Biochemist: The target is a nucleotidyltransferase from Adonisia turfae, possibly a single domain of it: MGTAQSLSNTSEKKILTHKAVAASIQENLQSIQSFDVKSLELFGSVARNEATESSDLDFLVDFNSPATFDRYMDLKFFLENLFKCPIDLVTKRSLKPALQATVLKEAIRVA

The starting design is a 93-residue minibinder: MSKIEEFYDRLAEILKPYTGKKEYVRDMAQLIVKGLRNLGFDLDEDDFRDQVKEAILMYNGAGSEEDANKLADSIAEFMKKNAKKYDLYELLQ

Predicted structure:
């Protein structure tokens, strides 16, 4: 049952679970694949089911081919619109070495 | 316009040739600075230009190795020349 767009403000700010995120990604898989995404993994507090109302969504992305900034930004904005929260979209190249073990331990493949 | 806003506007101008979507250039500029902060860059180090290139590549930027090199040269030159004007030693800590 569709709800009014007024719910996009702040009145329905839910704590996201990694299962809910994975389900939403799967429902939008064609759109995500249109950005040439090879893999998309969830990490951070949502992946650990420790998210709060103020939590960002952290995704680790890999693309099939070299891309311009445009493809990265298209995906980032798509995810922000889908989840109505800030997205920290990290490429494998941008992942700090100090964080690699932690991120890879907790990452959950969602696409 | 504040110094930080002017800095990002000028950085965005350097980035314009590298995107087909003008609305992204300011966000691209912010991503490059974020990448430089993550690398722990130092404007005075000999490898600063290489750190700029790495920050560009963190986000699949520029489309080709040649374009990444050209963009890194332009950004590194801009930041070095304007480090004092925009307080980049303070801003990017």
């Amino acid at each position: 049952m569709g709800t009014a767009q007024s719910l996009s403000n702040t009145s329905e700010k839910k704590i996201l679970t990694h299962k809910a995120v994975a389900a939403s990604i799967q429902e939008n898989l064609q759109s995500i694949q249109s950005f040439d995404v090879k893999s998309l993994e969830l990490f951070g507090s949502v992946a650990r089911n420790e998210a709060t109302e103020s939590s960002d969504l952290d995704f680790l992305v890999d693309f099939n081919s070299p891309a311009t900034f445009d493809r990265y930004m298209d995906l980032k904005f798509f995810l922000e619109n889908l989840f109505k929260c800030p997205i920290d979209l990290v490429t494998k190249r941008s992942l700090k070495p100090a964080l690699q073990a932690t991120v890879l331990k907790e990452a959950i493949r969602v696409a | 316009m504040s110094k930080i806003e002017e800095f990002y506007d000028r950085l965005a101008e350097i980035l314009k040739p590298y995107t087909g979507k003008k609305e992204y250039v300011r966000d691209m500029a912010q991503l490059i600075v974020k990448g430089l902060r993550n690398l722990g860059f130092d404007l005075d180090e000999d490898d600063f230009r290489d750190q700029v290139k790495e920050a560009i590549l963190m986000y699949n930027g520029a489309g080709s190795e040649e374009d990444a090199n050209k963009l890194a040269d332009s950004i590194a030159e801009f930041m070095k020349k304007n480090a004092k004007k925009y307080d980049l030693y303070e801003l990017l800590q």

Where do they meet?

Structural biologist: The target offers a helix bearing hydrophobic F69, Y72, M73 and F77 among charged D70, D74 and K76, beside a strand running from I87 to T91. The binder covers this site with helices 2 and 3 and adjoining loops. All structures and binding effects here are computed estimates, untested by experiment.

Biochemist: The first candidate combines Y24H, L31Y, L57Q and Y59N. Good or bad for binding?

Structural biologist: Very bad, by prediction. Originally, binder Y24 lies across the target helix, L31 and Y59 meet target Y72, and L57 rests against target R93. The candidate has no reliable placement, so blame cannot be assigned. The start remains the working design.

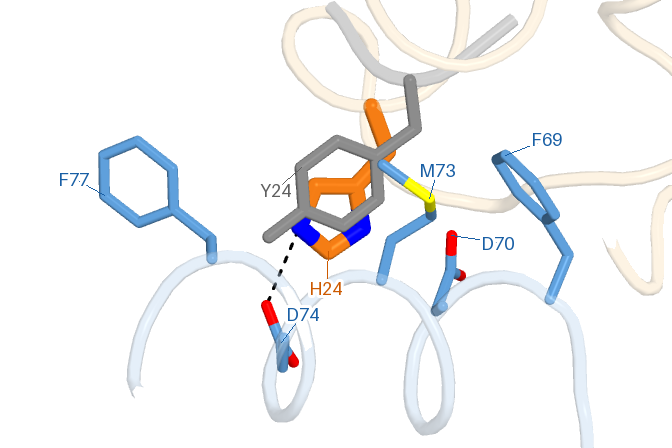
Binder Y24H is shown near target F69, D70, M73, D74 and F77, with the old side chain gray, the new one orange and target residues blue. Throughout, dashed lines are the polar contacts of just the one model drawn; a bond that most other predictions lack is treated as absent in the text.

Biochemist: Is the interaction likely to be reinforced by K21E, Y24F, D27Q and I56F?

Structural biologist: No, likely badly undermined, and no trustworthy pose emerges. Target D74 normally takes a salt bridge from binder K21 and a hydrogen bond from Y24. Reversing that charge and removing that hydroxyl could cost both, although the mutations beside target M73 and F69 may contribute.

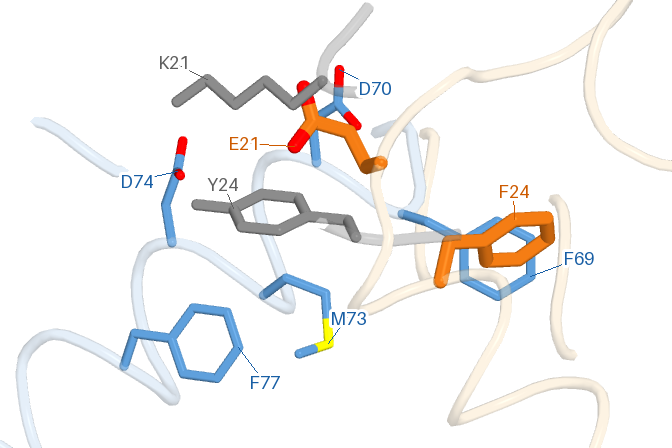
Binder Y24F and K21E are laid onto the earlier pose, beside target D70, M73, D74 and F77.

Biochemist: Would you expect N38K to loosen the binder's hold?

Structural biologist: No, the predicted hold is about unchanged, so N38 stays. This helix 2 position trades contact with target K96 for a salt bridge to target D88. Perhaps the charge pair only just repays the cost of shedding water.

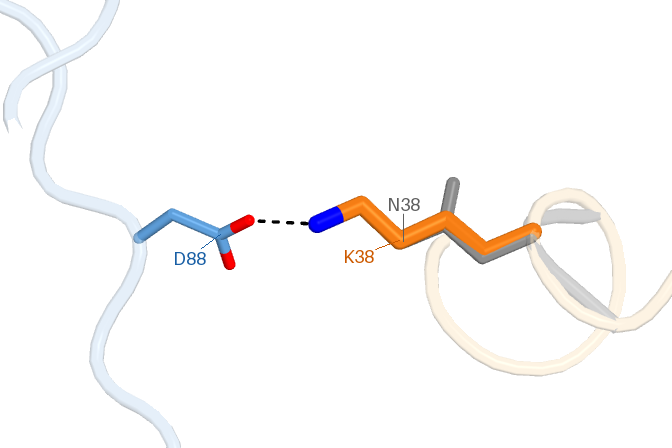
Binder N38K appears beside target D88, with the old binder laid onto the new pose.

Biochemist: Would L31F with I32S make the binder better?

Structural biologist: Probably not; it looks far worse. On helix 2, L31 touches target Y72 and I32 touches target F69. Enlarging one while making the other small and polar may spoil that hydrophobic fit, but the new arrangement is uncertain.

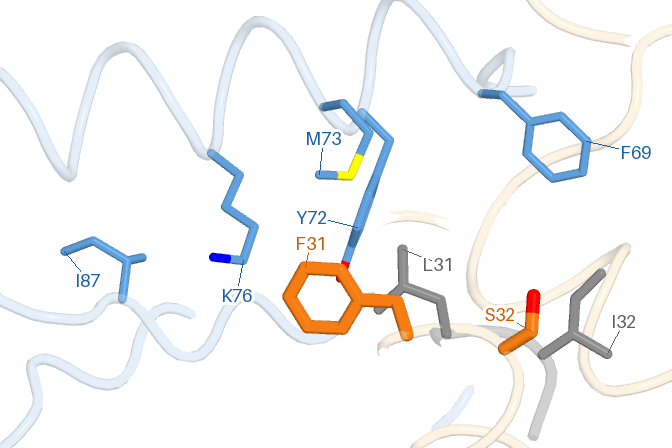
Binder L31F and I32S are shown with target F69, Y72, M73, K76 and I87.

Biochemist: What do M28Q and L31G do to affinity?

Structural biologist: They are predicted to reduce it. Glutamine puts a polar group where binder M28 meets target F69, and glycine removes the side chain lying against target Y72. Lost hydrophobic packing is plausible, though there is no dependable pose to inspect.

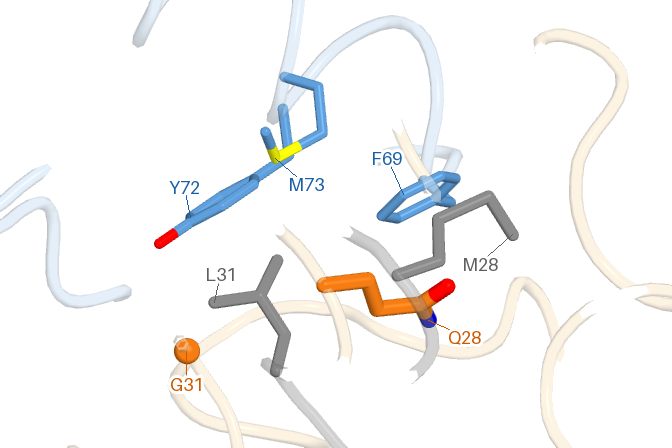
Binder M28Q and L31G appear with target F69, Y72 and M73.

Biochemist: Does I56L confer improved recognition of the target?

Structural biologist: No, modelled recognition is essentially unaffected. Either side chain on helix 3 only grazes target F69. Binder D27 gains contact with target F77 without evident benefit, and the mutation is not kept.

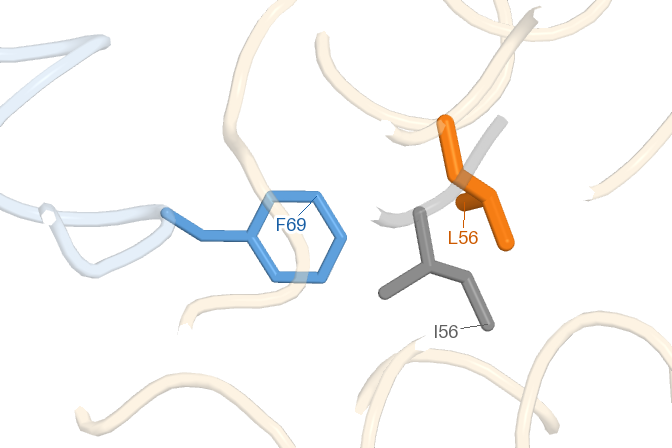
Binder I56L is shown beside target F69.

Biochemist: Good or bad for binding: L31F alone?

Structural biologist: Bad, in the prediction. Leucine fits against target Y72, whereas the phenylalanine candidate cannot be placed with confidence. The rigid ring may be too bulky. The setback is smaller than with I32S included, suggesting that serine does additional harm.

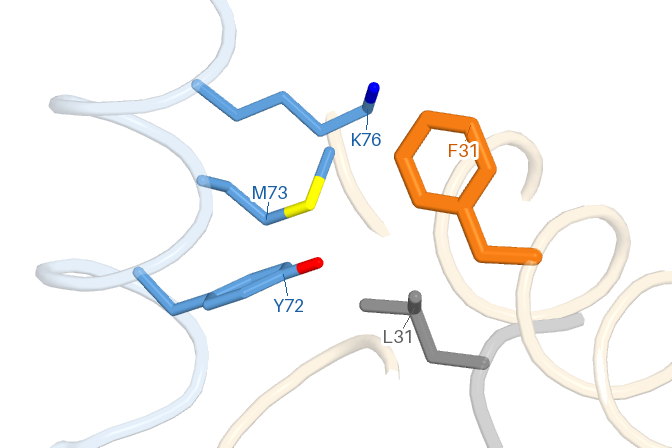
Binder L31F appears with target Y72, M73 and K76.

Biochemist: Is D27L likely to reinforce the interaction?

Structural biologist: No, it likely leaves it as is. On helix 2, D27 already touches target M73, and leucine reaches target F77 too. That seems chemically suitable, and the contacts do not explain the lack of gain. D27 stays.

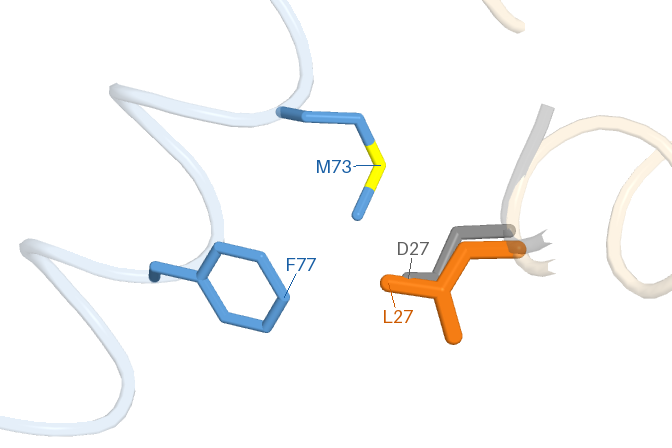
Binder D27L is shown with target M73 and F77.

Biochemist: Would you expect I56T to loosen the hold?

Structural biologist: No, the expected hold is much the same. Threonine, like isoleucine and leucine, merely brushes target F69, which may be why this position tolerates all three. The working design is still the start.

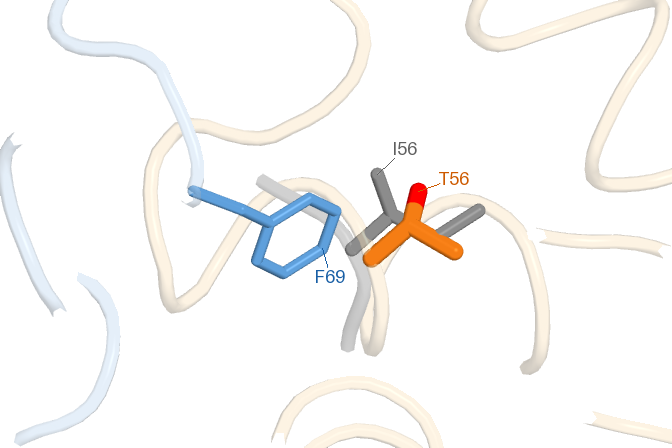
Binder I56T appears beside target F69.

Biochemist: Would Y24K make the binder better?

Structural biologist: Probably not; it looks worse. The tyrosine on helix 2 nestles among target D70, M73, D74 and F77 and hydrogen-bonds to D74. Lysine could in principle pair with those acids, yet no convincing pose results. The broad ring probably supplies packing that a flexible chain cannot.

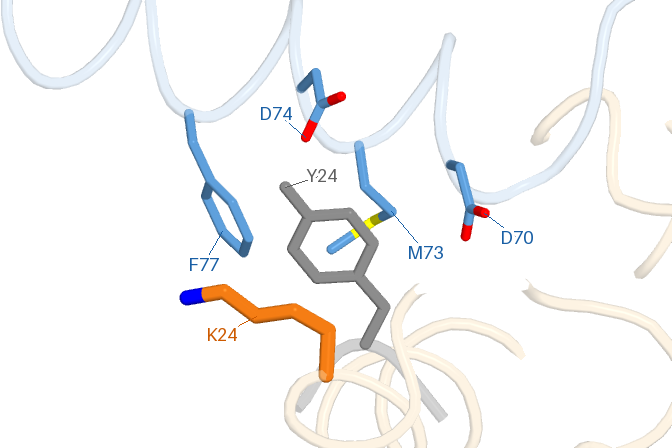
Binder Y24K is shown with target D70, M73, D74 and F77.

Biochemist: What do L31E, N38R, Y59R and N60S together do to affinity?

Structural biologist: They raise predicted affinity, and this candidate becomes the working design. Where L31 simply touches target Y72, E31 hydrogen-bonds to it, lies against M73 and forms a salt bridge with K76. Binder R38 exchanges contact with target K96 for a salt bridge to D88.

Binder R59 gives up tyrosine's contact with target F69 but keeps Y72, pairs with D88 and hydrogen-bonds to the L89 backbone. In the following loop, S60 retains target A67 and adds Y72 and a hydrogen bond to the T68 backbone. Better charge matching is a reasonable inference, but no single mutation can take the credit.

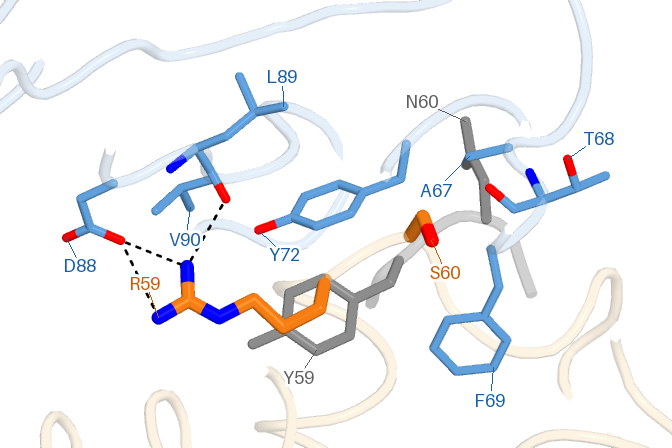
Binder Y59R and N60S appear with target A67, T68, F69, Y72, D88 and L89.

Biochemist: Do Y18L and L57Y improve recognition?

Structural biologist: No, computed recognition worsens, so both are dropped. Position 18 on helix 1 touches target F69 either way. On helix 3, the backbone of L57 hydrogen-bonds to target T91 and S94, while Y57 makes no lasting contact. Binder S60 also slips from target A67 and Y72 toward F69, suggesting that this edge shifts.

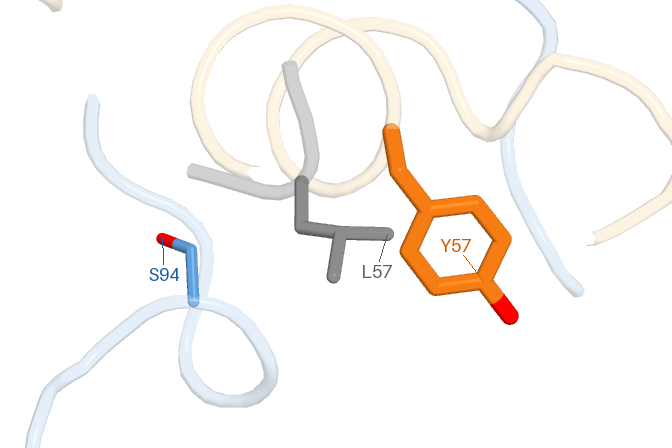
Binder L57Y is shown near target S94.

Biochemist: Good or bad for binding: L15I with E31D?

Structural biologist: Predicted to be bad, and neither is kept. On helix 1, I15 loses leucine's contact with target F69. Binder D31 still hydrogen-bonds to target Y72 but loses M73 and the K76 salt bridge. Aspartate, one methylene shorter, probably lacks the reach, although either mutation could be responsible.

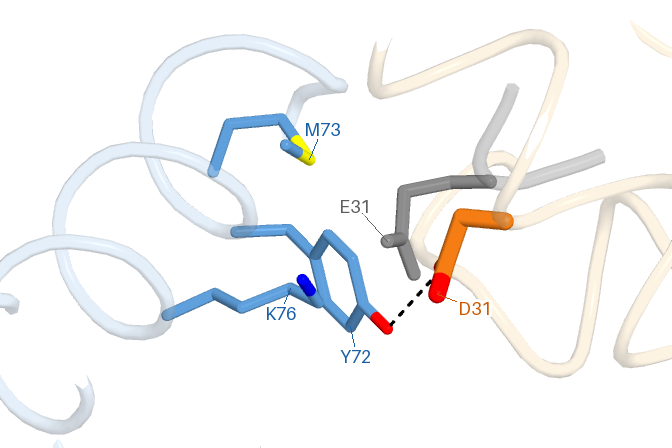
Binder E31D appears with target Y72, M73 and K76.

Biochemist: Is the interaction likely to be reinforced by T19V and M28V?

Structural biologist: Yes, likely greatly reinforced, and both enter the working design. In the loop, T19 hydrogen-bonds to target D70; the similarly shaped but nonpolar V19 sits against F69 instead, while the backbone of binder K21 takes up a bond to D70. Binder V28 keeps methionine's contacts with target F69 and M73 but leaves D70. Together the valines may enclose F69 more snugly, though their separate shares are unknown.

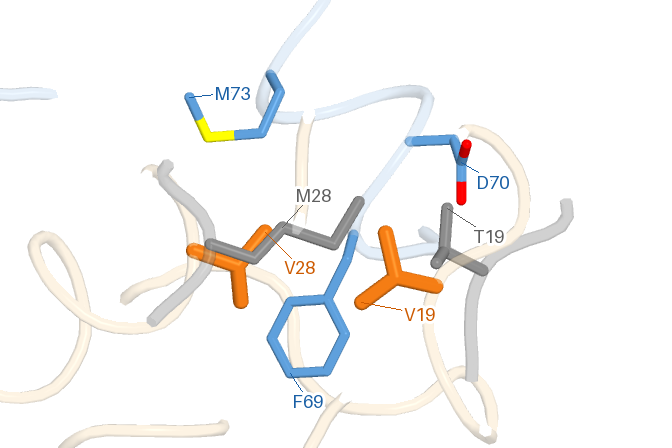
Binder M28V and T19V are shown with target F69, D70 and M73.

Biochemist: Would you expect S60G to loosen the hold?

Structural biologist: No, it tightens the predicted hold and is carried forward. Serine hydrogen-bonds to the target T68 backbone and touches Y72, whereas glycine only skims them. However, binder R59 gains contact with target F69 and a hydrogen bond to Y72, and binder R38 gains a salt bridge to target D58. Glycine's backbone freedom may let the arginines settle better.

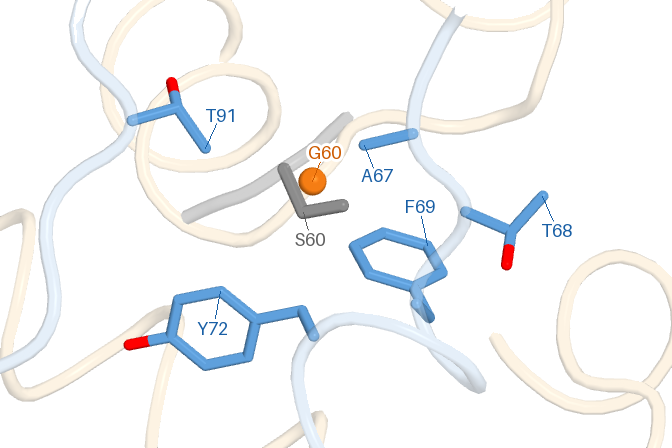
Binder S60G appears with target A67, T68, F69, Y72 and T91.

Biochemist: Would R59E make the binder better?

Structural biologist: Probably not; it looks far worse, so R59 stays. Arginine lies against target F69 and Y72, hydrogen-bonds to Y72 and the L89 backbone, and pairs with D88. Glutamate retains only the Y72 packing and is probably repelled by D88. Binder R38 also loses its bridge to target D58.

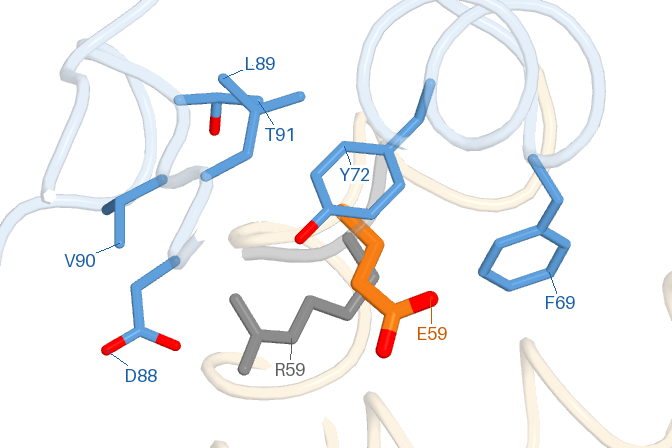
Binder R59E is shown with target F69, Y72, D88, L89, V90 and T91.

Biochemist: Which design is best overall?

Structural biologist: The one carrying T19V, M28V, L31E, N38R, Y59R and N60G, predicted to bind far better than the start through a confidently modelled interface: MSKIEEFYDRLAEILKPYVGKKEYVRDVAQEIVKGLRRLGFDLDEDDFRDQVKEAILMRGGAGSEEDANKLADSIAEFMKKNAKKYDLYELLQ

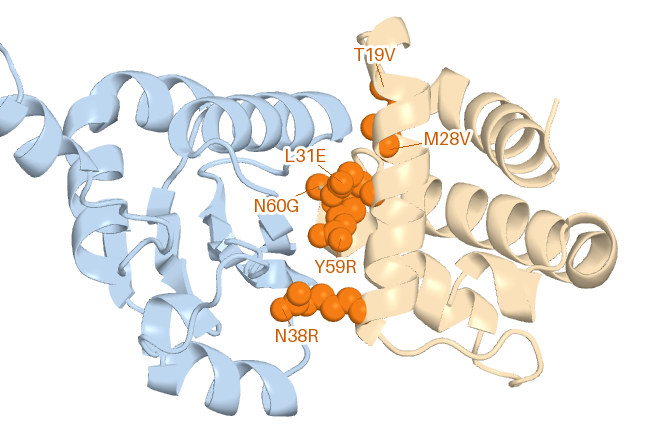
The final complex shows the target in pale blue and the binder in pale orange, with side chains that differ from the start as orange spheres.

Biochemist: What does this target want from a binder?

Structural biologist: The predictions favor nonpolar cover around target F69, including binder V19, V28 and I32, with a tyrosine at 24 spanning the target helix. Around that core they favor complementary charges with enough reach: binder K21 for target D74, glutamate at 31 for target K76, and arginines at 38 and 59 for target D88. Glycine is preferred over serine at 60, while 27 and 56 tolerate the single mutations tried.

They disfavor lysine at 24, phenylalanine at 31 and especially glutamate at 59. Combined mutations also cast doubt on polar residues at 28 and 32, short ones at 31 and tyrosine at 57. An added contact alone does not guarantee better predicted binding.